Variants of a minibinder against ribosomal protein L18

The target was 50S ribosomal protein L18 from Pentapetalae.

Target sequence: MMKSKYVLRVFLSAKHMTANVVEWNERRVVAEASTVEHAISNAFEWGRSCNEKAAESIGEVLAMRLKTEEPGARSGVHIDVENEIKKKGVECKEGIWAVINALRNRGVKVITDEDHNKGS

Starting binder sequence: EEELYNEGMLAALKAFLKTLGDLSKSDKESLTFNVPVTMPSGKTYTFSMELKKDKIESPEELYNTQENFLQGFDEFFRRIEALQ

A model of the two together, with the target as the first chain:
Amino acid sequence: MMKSKYVLRVFLSAKHMTANVVEWNERRVVAEASTVEHAISNAFEWGRSCNEKAAESIGEVLAMRLKTEEPGARSGVHIDVENEIKKKGVECKEGIWAVINALRNRGVKVITDEDHNKGS
Amino acid sequence: EEELYNEGMLAALKAFLKTLGDLSKSDKESLTFNVPVTMPSGKTYTFSMELKKDKIESPEELYNTQENFLQGFDEFFRRIEALQ
């Protein structure tokens, strides 16, 4: 039996934040959340900079959707935090961690590249 | 309110993600998806994007492709607003 690998990605558009979890072998999105959704869009400041409140809401919605759509992903979701920061800029570091922490607070095991690299 | 933009972007995001999955399972080298947006004037404009298999094979290429998609829809929407 082939084991699934789940990867969390965070994306910024001009006015919105989107995150998804992808089962990597088939490039299948198993959960997604975006500030374009009515349920998430409330009371956020729109623009290019990361918004920690938006990121927290994204993580909370993702966690709930993983529980419904792909419960097995809750045992391990991978994210390359260093790469996410490089792509978005250091000013978005807190937003990226807000997504991760919201997932962790909802019982999702999030595995980062920093966990592996700190072994040195 | 930006309800039309939000609805268009959500539809575009779903189309992009579905096409991504379809392309990864296909033996084709590319797939194209189309997203119609109907403005209050009643005119319909179509956002189109071609996804190429060699642009989704690595984590870095997939990341860049999705960012290009998001930027492309923003530019498309700004352009059709200017045509009104």
């Amino acid at each position: 039996m082939m084991k699934s690998k789940y990867v969390l990605r965070v994306f910024l558009s001009a006015k919105h934040m989107t995150a998804n979890v992808v089962e990597w072998n088939e490039r299948r999105v198993v959960a997604e959340a975006s500030t374009v959704e009515h349920a998430i869009s409330n009371a956020f400041e729109w623009g290019r900079s990361c918004n920690e409140k938006a990121a927290e809401s994204i993580g909370e919605v993702l966690a709930m959707r993983l529980k419904t759509e792909e419960p097995g992903a809750r045992s391990g979701v991978h994210i390359d935090v260093e790469n996410e920061i490089k792509k978005k800029g250091v000013e978005c570091k807190e937003g990226i961690w807000a997504v991760i922490n919201a997932l962790r607070n909802r019982g999702v095991k999030v595995i980062t590249d920093e966990d592996h690299n700190k072994g040195s | 309110e930006e309800e039309l933009y939000n609805e268009g972007m959500l539809a575009a995001l779903k189309a992009f993600l579905k096409t991504l999955g379809d392309l990864s399972k296909s033996d084709k080298e590319s797939l194209t998806f189309n997203v119609p947006v109907t403005m209050p004037s009643g005119k319909t404009y179509t956002f189109s994007m071609e996804l190429k298999k060699d642009k989704i094979e690595s984590p870095e290429e997939l990341y860049n492709t999705q960012e290009n998609f998001l930027q492309g829809f923003d530019e498309f929407f700004r352009r059709i607003e200017a045509l009104q």

All structures and binding effects described here were computed, and none was measured.

The first variant carried L62P, in the binder's second helix, where Leu62 had rested against the target's Trp24. The edit was predicted to destabilize the complex. No reliable binding pose emerged, perhaps because proline disrupted the helix. The starting design remained the template, the best design so far and the basis for the next edit.

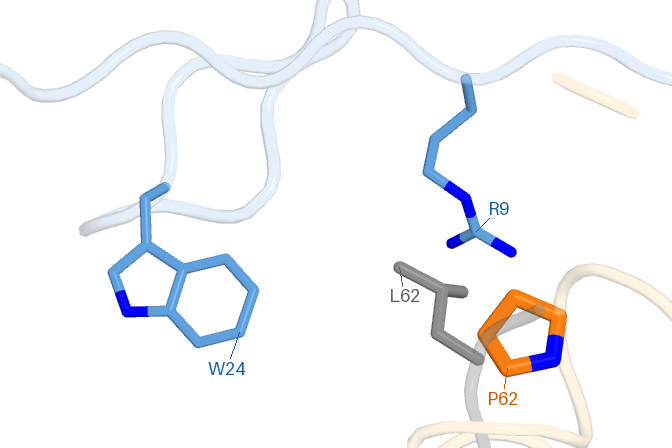
L62P near the target's Arg9 and Trp24, with the old side chain gray, the new one orange and target residues blue. Each close-up shows one of several predicted models, with close polar atoms joined by dashes; a bond that most other predictions lack is treated as absent in the text.

Farther along that helix, L70H replaced a leucine that touched the target's Phe11. This was predicted to stabilize the complex greatly, and the variant became the template. Histidine kept that contact, added the target's His16 and Thr18, and hydrogen-bonded to His16. A polar ring probably suited this partly aromatic, partly polar patch.

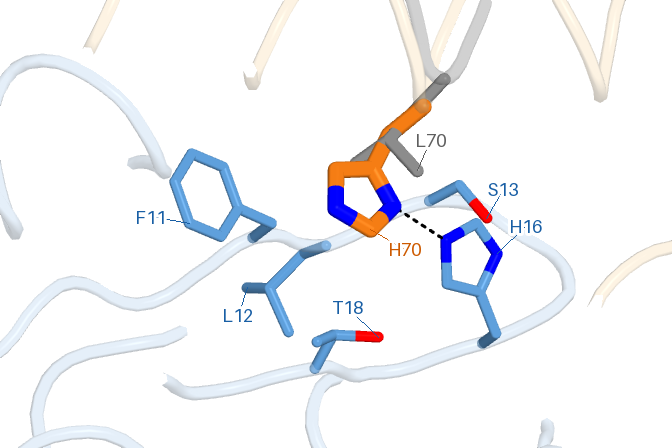
L70H beside the target's Phe11, His16 and Thr18.

Q66S shortened a glutamine that also lay against the target's Phe11. A large destabilization was predicted, and the binder could not be placed with confidence. Serine may have been too short to cover the ring, and it also favors helices less.

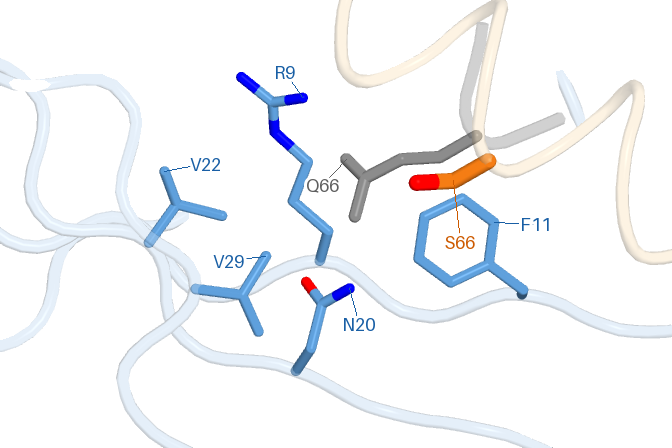
Q66S near the target's Arg9, Phe11 and Asn20.

In the first helix, Y5W replaced a tyrosine that touched the target's Lys15 and hydrogen-bonded to its His16. The modelled complex became less stable. Tryptophan lay against His16 and Val36 instead, which apparently did not make up for the tyrosine's contacts.

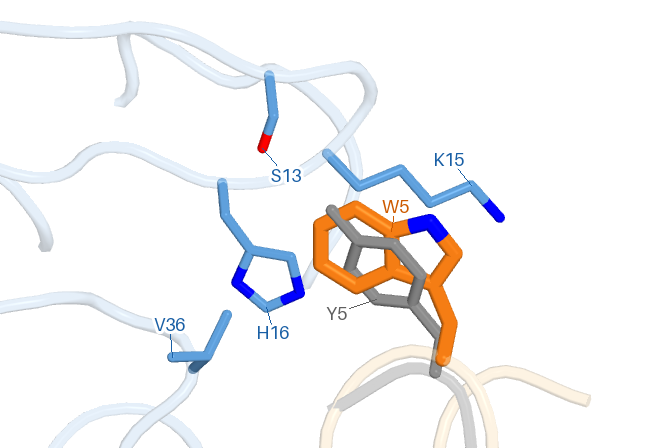
Y5W among the target's Lys15, His16 and Val36.

Y63K changed a second-helix tyrosine that nestled among the target's Arg9, Phe11, Glu84 and Lys87, with hydrogen bonds to Glu84 and Lys88. It was predicted to destabilize the complex severely, and gave no trustworthy pose. Lysine presumably could not replace the ring, and its charge may have been unwelcome among basic neighbors.

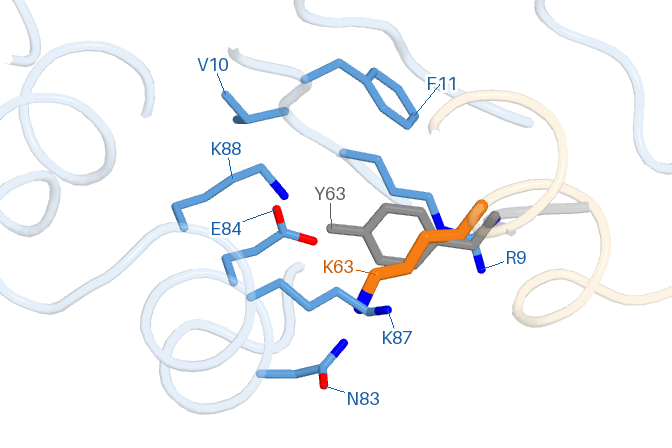
Y63K laid onto the template's pose, with the target's Arg9, Phe11, Glu84, Lys87 and Lys88.

Next came D74I, at a second-helix aspartate hydrogen-bonded to the target's Ser13. Predicted stability fell sharply, and the binding pose became uncertain. An isoleucine side chain cannot form hydrogen bonds, so a polar anchor was probably lost.

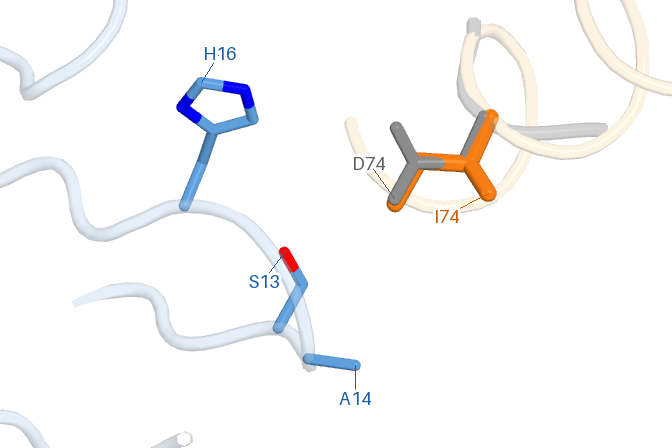
D74I near the target's Ser13, Ala14 and His16.

L13Q altered a first-helix leucine that only grazed the target's Thr18 and Ser34. The edit was predicted to stabilize the complex and joined L70H in the template. Glutamine hydrogen-bonded to both residues, suggesting that this hydroxyl-bearing stretch of strand preferred a polar partner.

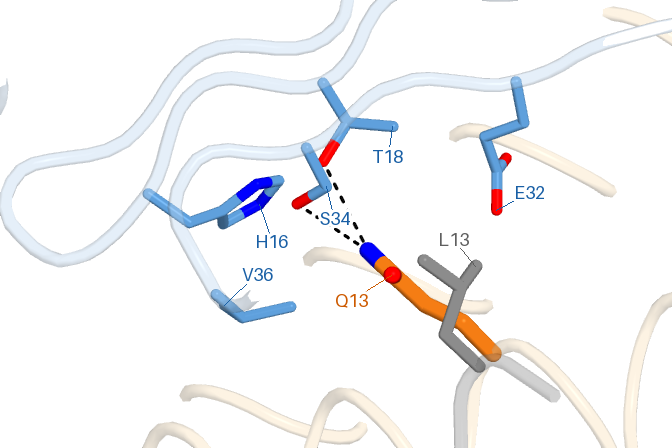
L13Q facing the target's Thr18 and Ser34.

Q13M then exchanged that glutamine, with its bonds to the target's Thr18 and Ser34, for methionine. The prediction was a less stable complex. Methionine touched the target's Glu32 and Ser34 but made neither bond, so similar length alone seemed insufficient.

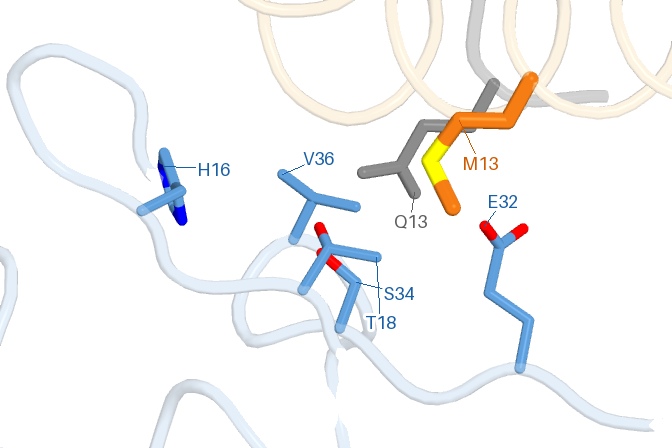
Q13M with the target's Thr18, Glu32 and Ser34.

N6I replaced a first-helix asparagine lying against the target's Val36. It was predicted to destabilize the complex greatly. Isoleucine kept Val36 and even reached the target's Trp46, while a distant salt bridge between the binder's Glu81 and the target's Lys15 disappeared. The local contacts did not explain so large a loss.

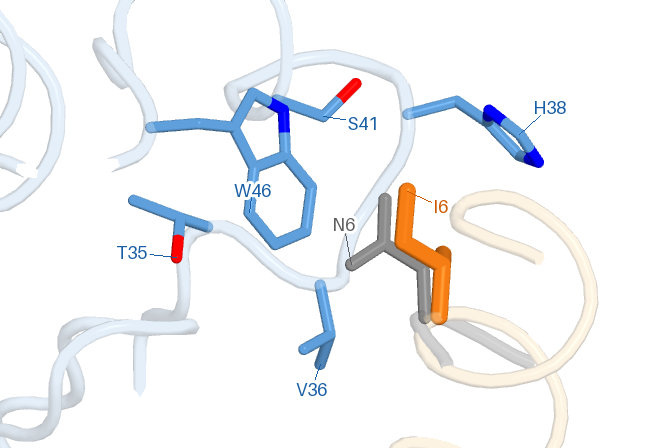
N6I near the target's Val36 and Trp46.

Back at binder position 13, Q13N shortened the glutamine bonded to the target's Thr18 and Ser34. Destabilization was predicted, so glutamine stayed. Asparagine bonded to the target's Glu32 instead; with one carbon fewer, its amide probably could not reach the former partners well.

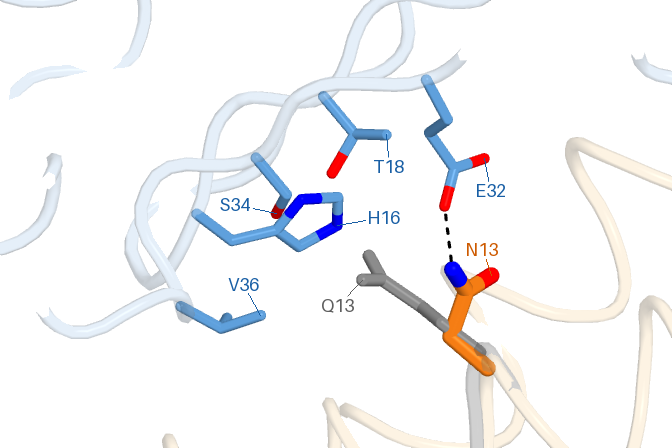
Q13N with the target's Thr18, Glu32 and Ser34.

One helical turn along, L17N changed a leucine that contacted the target's Val29 and Glu32. The complex gained predicted stability, and the edit was carried into the template. Asparagine retained Val29 and hydrogen-bonded to Glu32, plausibly offering the carboxylate a better neighbor than a hydrocarbon. Nearby, the binder's Ser24 gained a bond to the backbone of the target's Glu26.

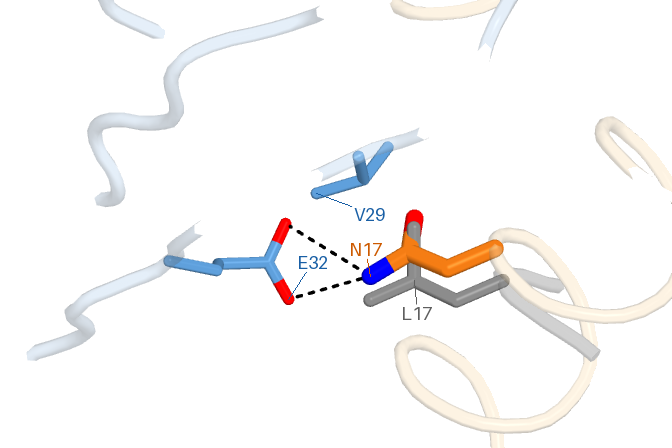
L17N beside the target's Val29 and Glu32.

In this template the binder's Gln13 bonded only to the target's Thr18, and Q13K put lysine in its place. Predicted stability was essentially unchanged, and glutamine was retained. Lysine also bonded to Thr18, as leucine, methionine and asparagine had not, which suggested that this bond was what mattered here.

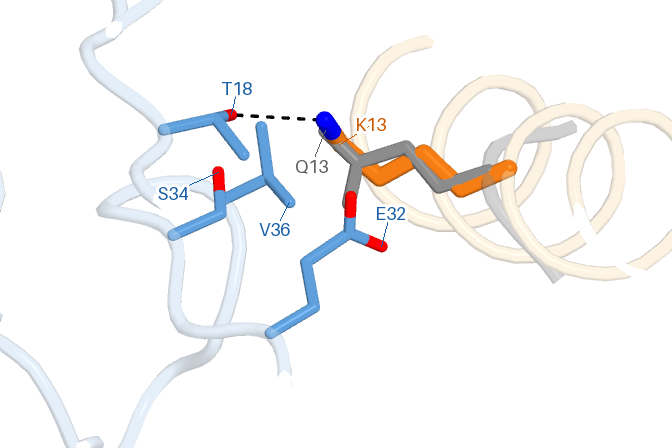
Q13K with the target's Thr18, Glu32 and Ser34.

Y5W was then made on the current template, where the tyrosine simply leaned on the target's Lys15. It was again predicted to destabilize the complex. Tryptophan settled on the target's His16. Both times it had given up Lys15, a possible reason for the loss.

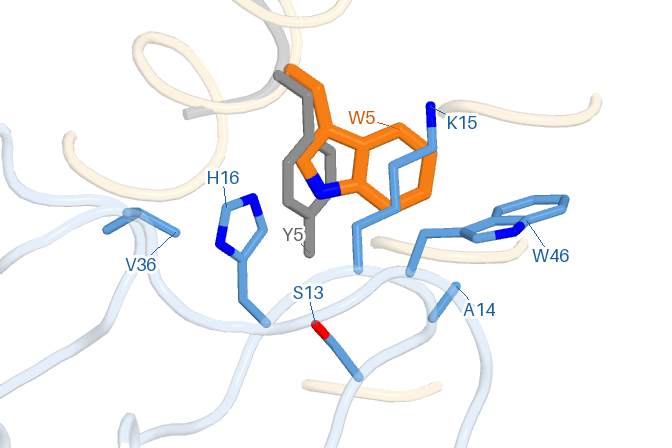
Y5W near the target's Lys15 and His16.

M9L swapped a first-helix methionine that touched the target's Val36. The computed complex lost stability. Leucine touched the same valine, so the contacts offered no explanation, though a branched side chain may have fitted less comfortably.

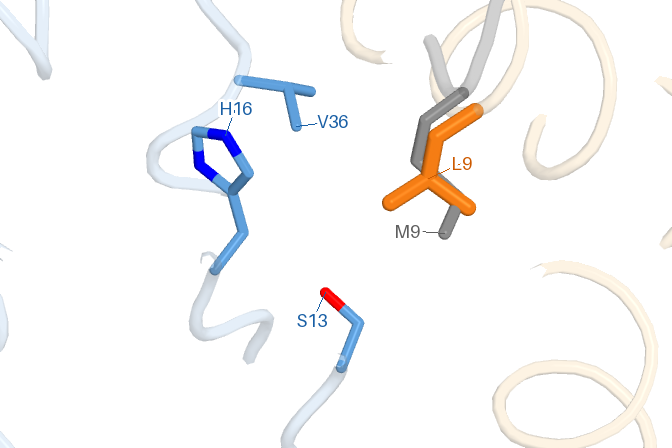
M9L near the target's His16 and Val36.

Near the binder's amino terminus, E2I replaced a glutamate that just brushed the target's Trp46. The predicted effect was about neutral, and the template stood. Isoleucine made fuller contact with the tryptophan, but this spot apparently contributed little.

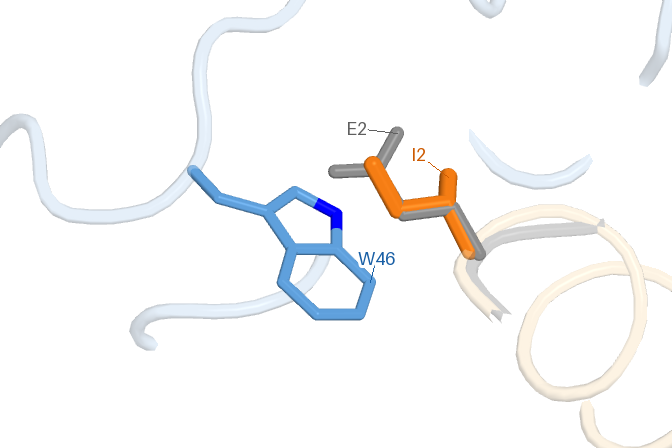
E2I beside the target's Trp46.

P59L changed a proline early in the second helix, which rested on the target's Trp24 and bonded through its backbone to the target's Arg9. Modelled stability hardly moved, and proline stayed. Leucine kept Trp24 without the backbone bond, so either nonpolar side chain seemed adequate.

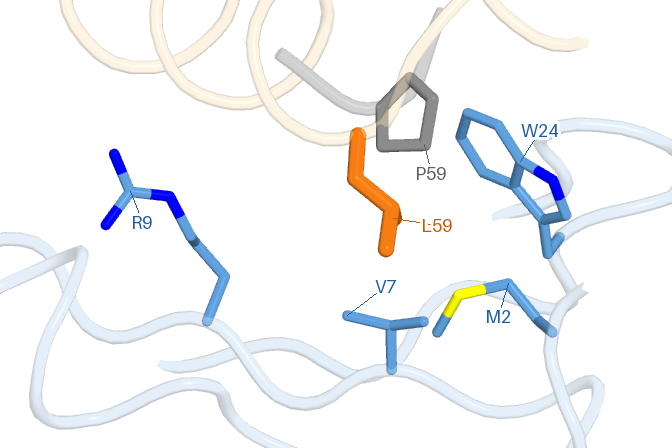
P59L with the target's Arg9 and Trp24.

E67D shortened a second-helix glutamate that touched the target's Phe11 and formed a salt bridge with its Lys87. It was predicted neither to stabilize nor to destabilize the complex appreciably, and was not kept. Aspartate held on to Phe11 but lost the bridge. Either the bridge mattered little, or new bonds from the binder's Tyr63 and Gln71 to the target's backbone compensated.

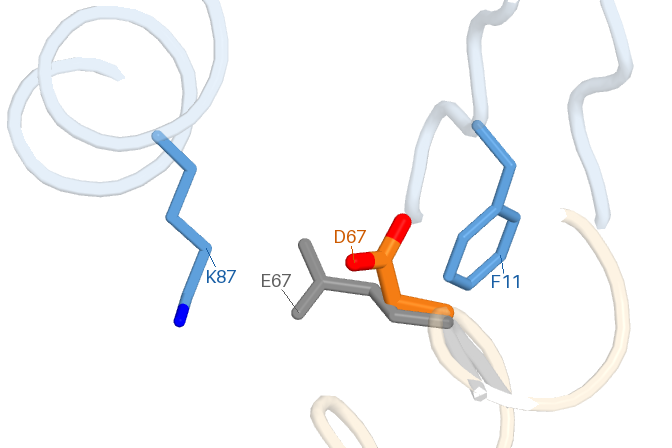
E67D with the target's Phe11 and Lys87.

The best design overall was L13Q+L17N+L70H, predicted to form a far more stable complex than the starting binder.

Final binder sequence: EEELYNEGMLAAQKAFNKTLGDLSKSDKESLTFNVPVTMPSGKTYTFSMELKKDKIESPEELYNTQENFHQGFDEFFRRIEALQ

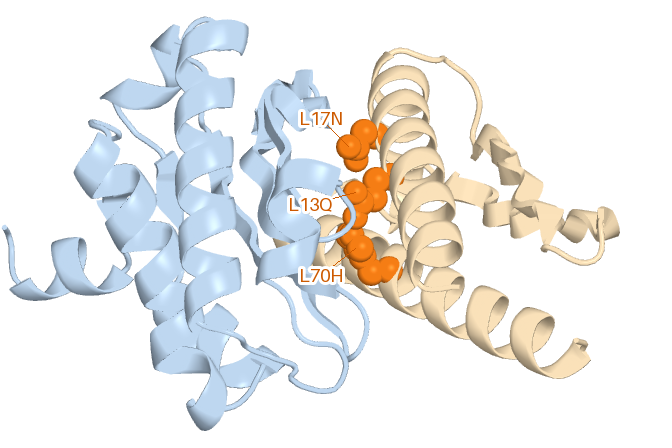
The whole final complex, with the target pale blue, the binder pale orange and the side chains of L13Q+L17N+L70H as orange spheres.

So what did this target want? The predictions favored polar side chains in place of leucine where the binder faced polar groups on the target's strands: histidine at 70 beside Phe11 and His16, a long hydrogen-bonding residue such as glutamine or lysine at 13 to reach Thr18, and asparagine at 17 for Glu32. They also favored keeping the binder's Tyr63 and Gln66 against the target's Phe11, its Asp74 by the target's Ser13, its Tyr5 on the target's Lys15, and its Asn6 and Met9 on the target's Val36.

Binder positions 2, 59 and 67 each tolerated the one alternative tried. The predictions argued against proline at 62, lysine at 63, serine at 66, tryptophan at 5 and leucine at 9, and against hydrophobic replacements for the polar residues at 6, 13 and 74, even where these added packing.